# A nanobody against a Paracoccus Hpt domain-containing protein

Target, an Hpt domain-containing protein from Paracoccus: MTRISVLTVSEAARIDVQRLEQIIQELGEIAAGQIIGMALEQMALTLHRTVSAFQRGDPGMIVAHADKLSRLAWQMGMVTLTAVAIDVGACAERQDYTALAATVGRLERIGNHSLTELWDLRETP

Starting nanobody, numbered sequentially: QVQLQESGGGLVQAGGSLRLSCAASGSTSSIIGMGWYRQAPGKEREFVAAIFSSGVTNYADSVKGRFTISRDNAKNTVYLQMNSLKPEDTAVYYCAVKTRGNWLKIYWGQGTQVTVSS

Modelled complex:
């Protein structure tokens, strides 16, 4: 089935579009746009800070930034990014540095993909 | 109201370099990010790179390591440095801007042609 190959990419960075549509319905297009745009900026910044904290070897800051990133991602319907950010935080908390390095790598890939998809999202009639 | 003007396109041999520029004017205070898309003949417009107001950059996998996006905040201008160009990079390149107040809309430039000859 053609959807399966597209779903493989979507499954790697799944977004709950109904959550975004719900925000627009509740607040209107202009107010929702401001909130979603601010969240996009904050997710990009927090993703960068999580990776930077890993590079500096600062596990307390990894946990803090990953936790913030997971909450932002959840609010915006970024299901896969949420899960990966939680995993990063858990790896950092238990000091599993081999798993942490692998999951931070996945966080960068999924984070960049998710931010690009949110950036590219456009309402069609 | 954001108006975009691209420049820097042209004809270049494979392996060469080009630098694209996009100047934004009008209501620029609400810009949350600037970026580039491209469209080759017979293909859909595709994402190339973006730089957010925070300074964070994202790239399509096909251009990572060869293209660099940067921004001059004082001039509201984004640049795309394209190195190691391949014939597959041939496309019209479009500047793209998103604003905070209308995030579901991409403001587009008119495009600049990039042609990479073998």
């Amino acid at each position: 089935m053609t959807r399966i190959s597209v779903l493989t990419v979507s499954e790697a960075a799944r977004i709950d579009v109904q959550r975004l549509e719900q925000i627009i319905q509740e607040l209107g297009e202009i107010a929702a746009g401001q909130i979603i745009g601010m969240a996009l900026e904050q997710m990009a910044l927090t993703l960068h800070r999580t990776v930077s904290a890993f590079q500096r070897g600062d596990p307390g800051m990894i946990v803090a930034h990953a936790d913030k990133l997971s909450r932002l991602a959840w609010q915006m319907g970024m299901v896969t990014l949420t899960a990966v950010a939680i995993d990063v935080g858990a790896c950092a908390e238990r000091q599993d540095y081999t798993a942490l390095a692998a999951t931070v790598g996945r966080l960068e890939r999924i984070g960049n993909h998710s931010l690009t998809e949110l950036w590219d999202l456009r309402e069609t009639p | 109201q954001v108006q975009l003007q691209e420049s820097g396109g042209g004809l270049v041999q494979a392996g060469g370099s080009l630098r694209l520029s996009c100047a934004a004017s009008g209501s620029t205070s609400s810009i949350i990010g600037m970026g580039w898309y491209r469209q080759a003949p017979g293909k859909e417009r595709e994402f190339v790179a973006a730089i957010f107001s925070s300074g964070v950059t994202n790239y399509a996998d096909s251009v990572k390591g060869r293209f660099t996006i940067s921004r001059d905040n004082a001039k509201n201008t984004v640049y795309l440095q394209m190195n190691s160009l391949k014939p597959e990079d041939t496309a019209v390149y479009y500047c793209a801007v998103k604003t905070r107040g209308n995030w579901l809309k991409i403001y587009w430039g008119q495009g600049t042609q990039v042609t990479v000859s073998s």

All structures and binding effects here come from computation, not experiment.

## The CDR1 and CDR2 face and the CDR3 tip

The first mutant, G35→E/F52→M, gives a large predicted loss. Nanobody F52, in CDR2, originally covers target L40, A44 and W119, while G35 in CDR1 just grazes that tryptophan. The mutant cannot be placed reliably, so either the missing ring or the added charge could be responsible.

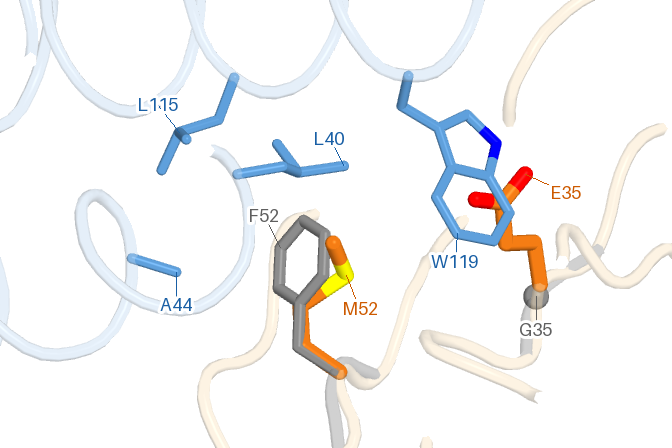
G35→E/F52→M laid onto the earlier pose, with old side chains gray, new ones orange and target L40, A44, L115 and W119 blue. Each close-up shows one of several predicted models, with close polar atoms joined by dashes; the discussion ignores those that don't recur across predictions.

With N58→R in CDR2, predicted affinity falls. The asparagine only brushes target N112, L115 and T116, whereas arginine hydrogen-bonds to T116 and the N112 backbone. However, nanobody F47 and A50 both lose touch with target W119, which may cost more than those bonds repay.

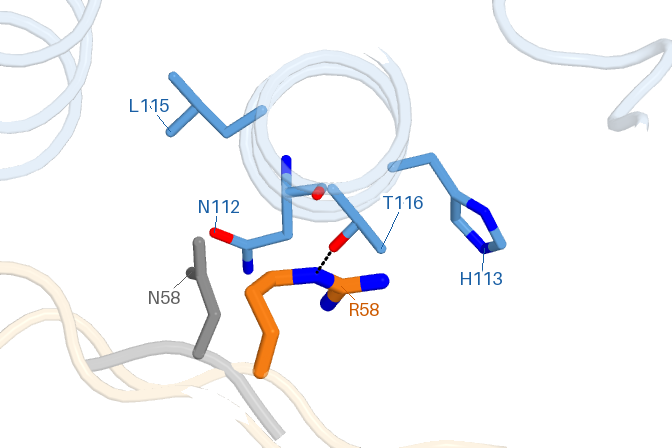
N58→R beside target N112, H113, L115 and T116.

G33→F/W103→S is predicted to destabilize the complex severely. Nanobody G33 lies at the edge of target W119, and W103 in CDR3 rests against target G33, I36, L118 and L121. No dependable pose emerges. Serine probably leaves that nonpolar patch uncovered, though the new phenylalanine could also crowd the interface.

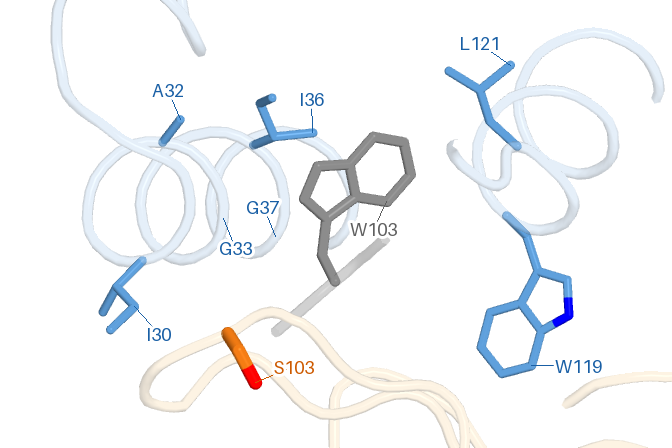
W103→S laid onto the earlier pose, with target I30, A32, G33, I36, G37, W119 and L121.

N58→L brings a large predicted gain and becomes the best design so far. Leucine settles against target L115, which asparagine hardly reached. The nanobody's Y59 backbone gains a hydrogen bond to target N112, and its L104 meets target R122 and E123, although its R100 leaves target Q34. A modest hydrophobic side chain seems a better partner for target L115 than a polar one.

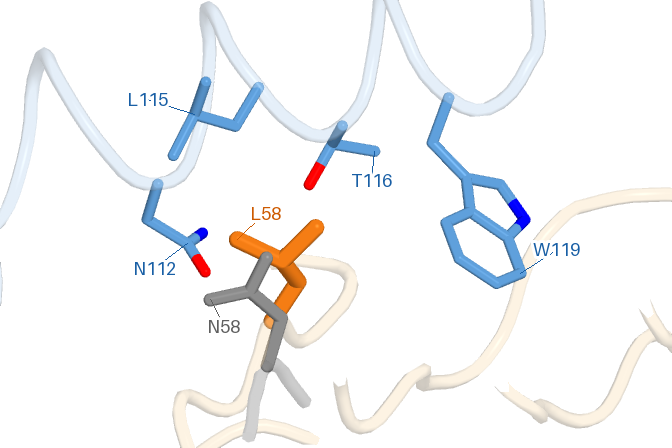
N58→L beside target N112, L115, T116 and W119.

On this background, I32→G/G35→I sharply reduces predicted binding. Nanobody I32 had leaned on target E41, and glycine removes that side chain while probably loosening CDR1. Isoleucine adds branched bulk near target W119. The pose is too uncertain to separate these effects.

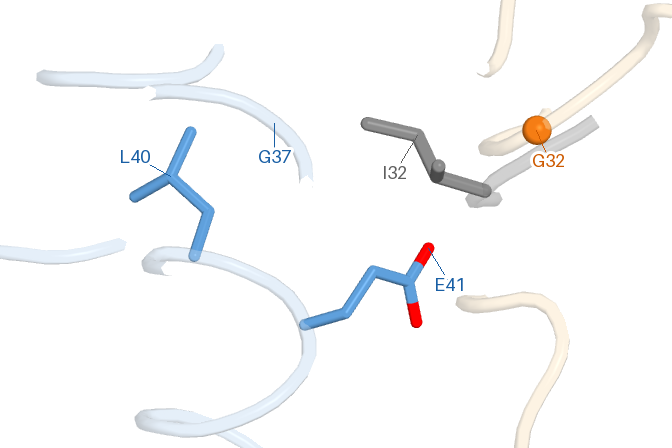
I32→G near target G37, L40 and E41.

G35→R is predicted to be roughly neutral and is not kept. Arginine lies against target W119, but nanobody F47, A50 and F52 all give up that ring. Meanwhile the nanobody's S53 backbone bonds to target E41 and its V56 reaches target L45. Position 35 can thus take a long side chain, apparently by trading contacts.

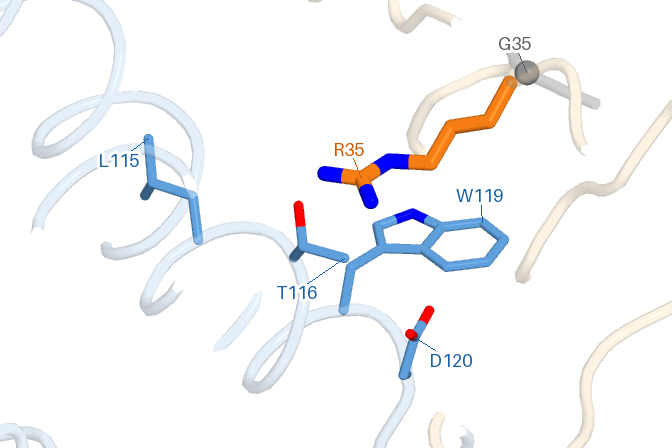
G35→R with target L115, T116, W119 and D120.

## The loops along the target helices

Predicted affinity falls with S54→Y/L58→H/W103→Y. Y54 reaches target A44, L45 and H48, where serine only skimmed L45. H58 exchanges target L115 for N112, H113 and T116, and Y103 trades target L121 for L40, L118 and W119. The pose shifts, breaking the hydrogen bonds from nanobody Y59 and D61 to target N112 and H113. Broader contact may not compensate for that displacement.

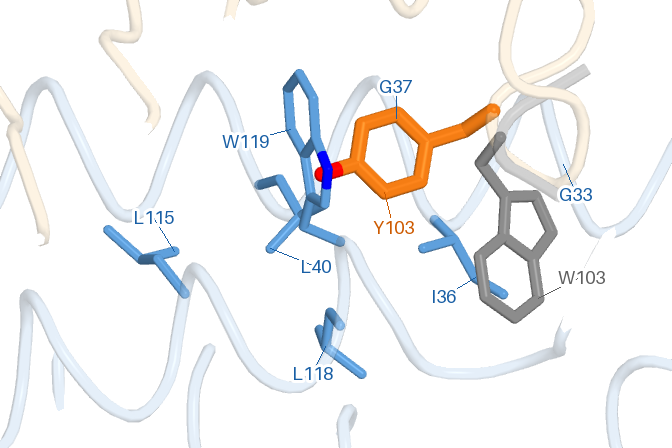
W103→Y among target G33, I36, G37, L40, L115, L118 and W119.

I32→L/Y59→L/W103→F improves predicted binding, and all three replacements carry forward. L32 still touches target E41, and L59 keeps the backbone bond to target N112. F103 retains target G33, I36, G37 and L121 and adds L40, while nanobody L104 swaps target R122 for I24. A phenyl ring plausibly suits the flat surface that glycines leave on a helix, but its contribution is not isolated.

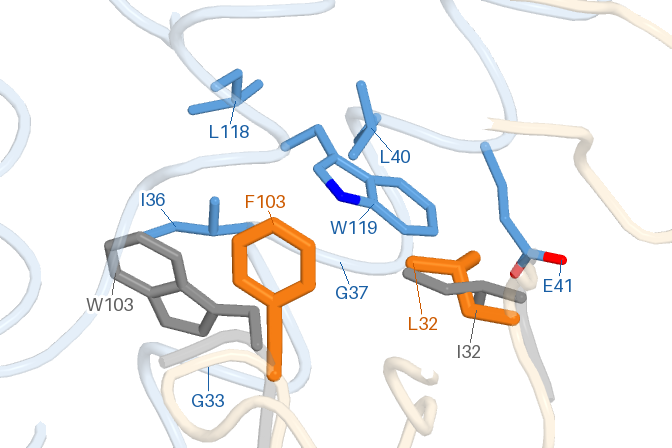
W103→F and I32→L with target G33, I36, G37, L40, E41, L118 and W119.

L32→A/F52→N/K98→R is predicted to be strongly deleterious. The nanobody adopts a different pose, with A32 at target W119 instead of E41. N52 abandons the phenylalanine's hydrophobic site and merely skirts target R122 and E123. Where K98 bonded to the backbone of target W119 and L121, R98 forms a salt bridge with target E41. Loss of the aromatic anchor is a likely, unproven cause.

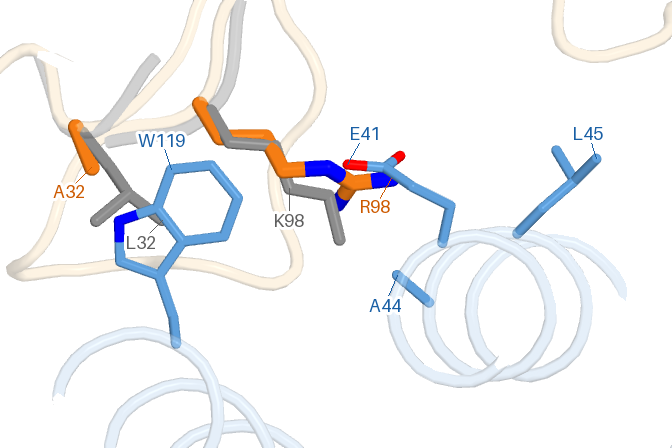
K98→R and L32→A, the old binder laid onto the new pose, with target E41, A44, L45 and W119.

For L58→Y, the result is a large predicted loss. Tyrosine spreads beyond target L115 to T116 and W119 and bonds to the L115 backbone. Yet nanobody L59 and D61 lose their bonds to target N112 and H113, suggesting that the larger ring pries this edge away.

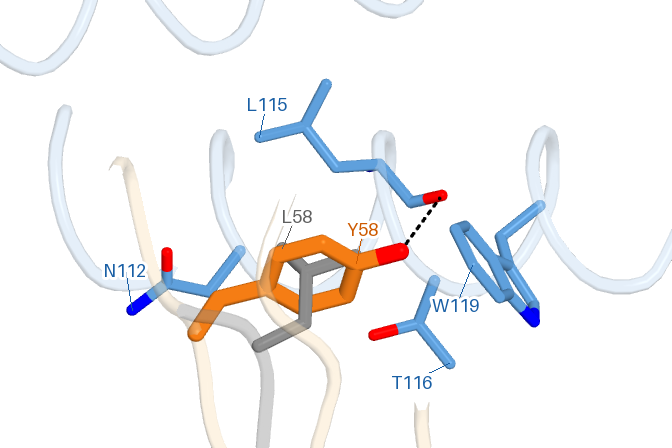
L58→Y beside target N112, L115, T116 and W119.

Predicted affinity falls steeply with G33→L/F103→Y/I106→Y. L33 presses on target W119, which glycine scarcely touched. Y103 adds bonds to the backbone of target L118 and W119, and Y106 leaves target R122 to bond with W119 and D120. Nanobody F52 loses that tryptophan, so crowding around it may outweigh the new hydrogen bonds.

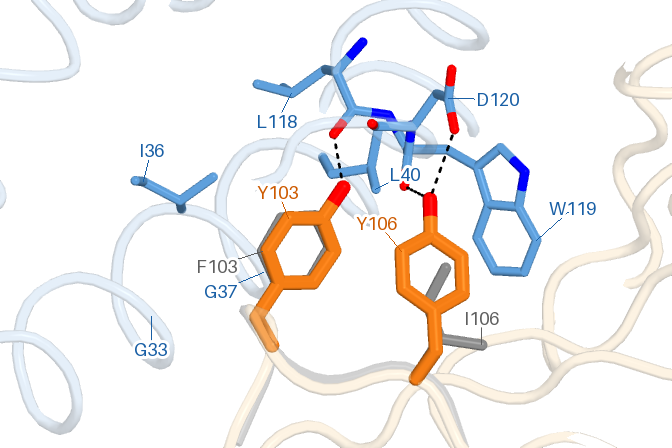
F103→Y and I106→Y with target G33, I36, G37, L40, L118, W119 and D120.

L59→F leaves predicted binding essentially unchanged, so leucine stays. Nanobody L104 regains target R122, and the bond from position 59 to target N112 persists. That bond uses the nanobody backbone, presumably why tyrosine, leucine and phenylalanine all support it.

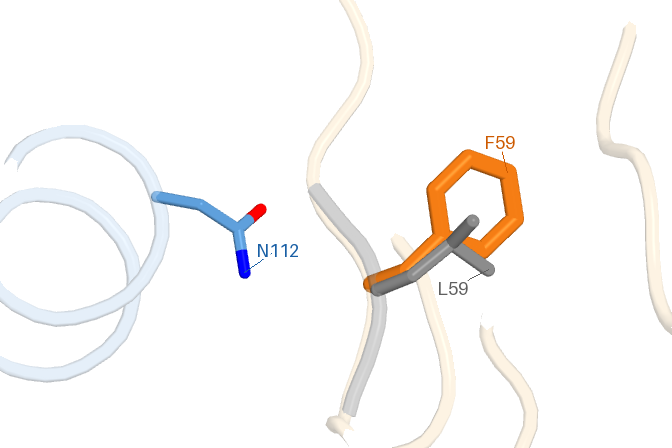
L59→F beside target N112.

## CDR3 and the adjoining CDR1 residues

K98→R/G101→I is predicted to stabilize the complex and becomes the best design so far. Like lysine, R98 lies along target W119 and bonds to the backbone there and at L121. I101, like glycine, only grazes target I30 and Q34. Nanobody L104 gains target G33 as F103 releases target L121. These contacts do not explain the gain, but arginine at 98 is evidently compatible with this pose.

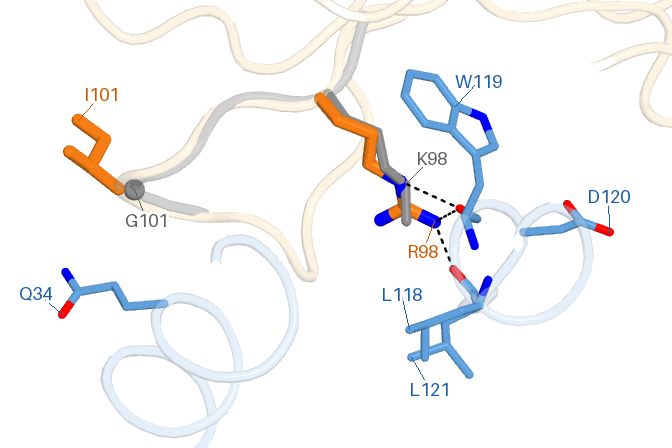
K98→R/G101→I with target Q34, L118, W119, D120 and L121.

With G33→I/G35→N/F103→Y, predicted binding is greatly reduced. Both glycines bordered target W119, but neither replacement holds a lasting contact. Y103 keeps the phenylalanine's partners and adds target W119. Nanobody framework residue Y37 loses its hydrogen bonds to target W119 and D120, a plausible source of the loss.

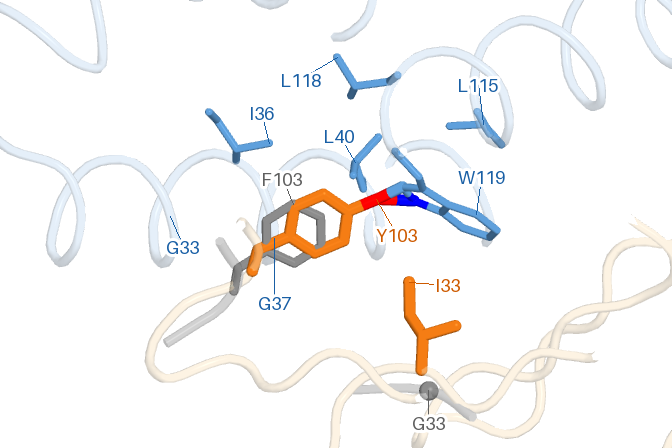
F103→Y and G33→I with target G33, I36, G37, L40, L115, L118 and W119.

M34→R/R100→K/N102→E is predicted to be deleterious. K100 keeps the positive charge but loses the salt bridge to target E41, only brushing target Q34. R34 remains marginal to target W119, and E102 drops a faint contact with target I30. The broken salt bridge is the simplest explanation, though nanobody L104 also leaves target G33.

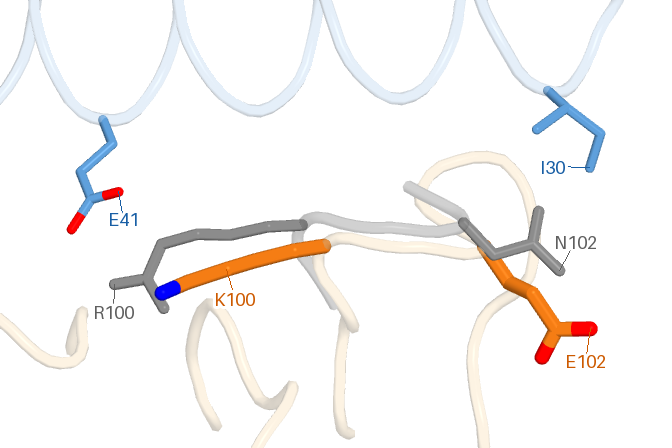
R100→K and N102→E near target I30 and E41.

## The whole interface

The best design overall carries I32→L/N58→L/Y59→L/K98→R/G101→I/W103→F. It shows a large predicted gain over the start, with a confidently modelled interface.

Final nanobody: QVQLQESGGGLVQAGGSLRLSCAASGSTSSILGMGWYRQAPGKEREFVAAIFSSGVTLLADSVKGRFTISRDNAKNTVYLQMNSLKPEDTAVYYCAVRTRINFLKIYWGQGTQVTVSS

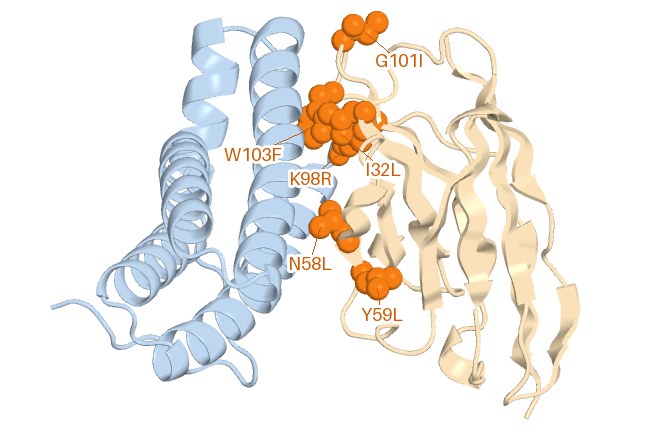
The final complex, target pale blue and nanobody pale orange, with side chains that differ from the start as orange spheres.

The predictions favor a binder built around target W119, with nanobody F47, A50 and an aromatic F52 against it. Nanobody Y37 adds hydrogen bonds to target W119 and D120, and arginine or lysine at 98 holds the nearby target backbone.

On one flank they favor leucine at 58 against target L115, the only gain traced to a single replacement, together with bonds from the nanobody's position 59 backbone and D61 to target N112 and H113. On the other they favor a nonpolar ring at 103 over target G33, I36, G37 and L40, a hydrophobic neighbor at 104, and arginine at 100 paired with target E41.

They disfavor arginine or tyrosine at 58. Bulk at 33, loss of the ring at 52, and serine or tyrosine at 103 also look unfavorable, although each appears only alongside other replacements. New hydrogen bonds bring no predicted benefit here when the existing contacts around target W119, N112 or H113 are given up to make them.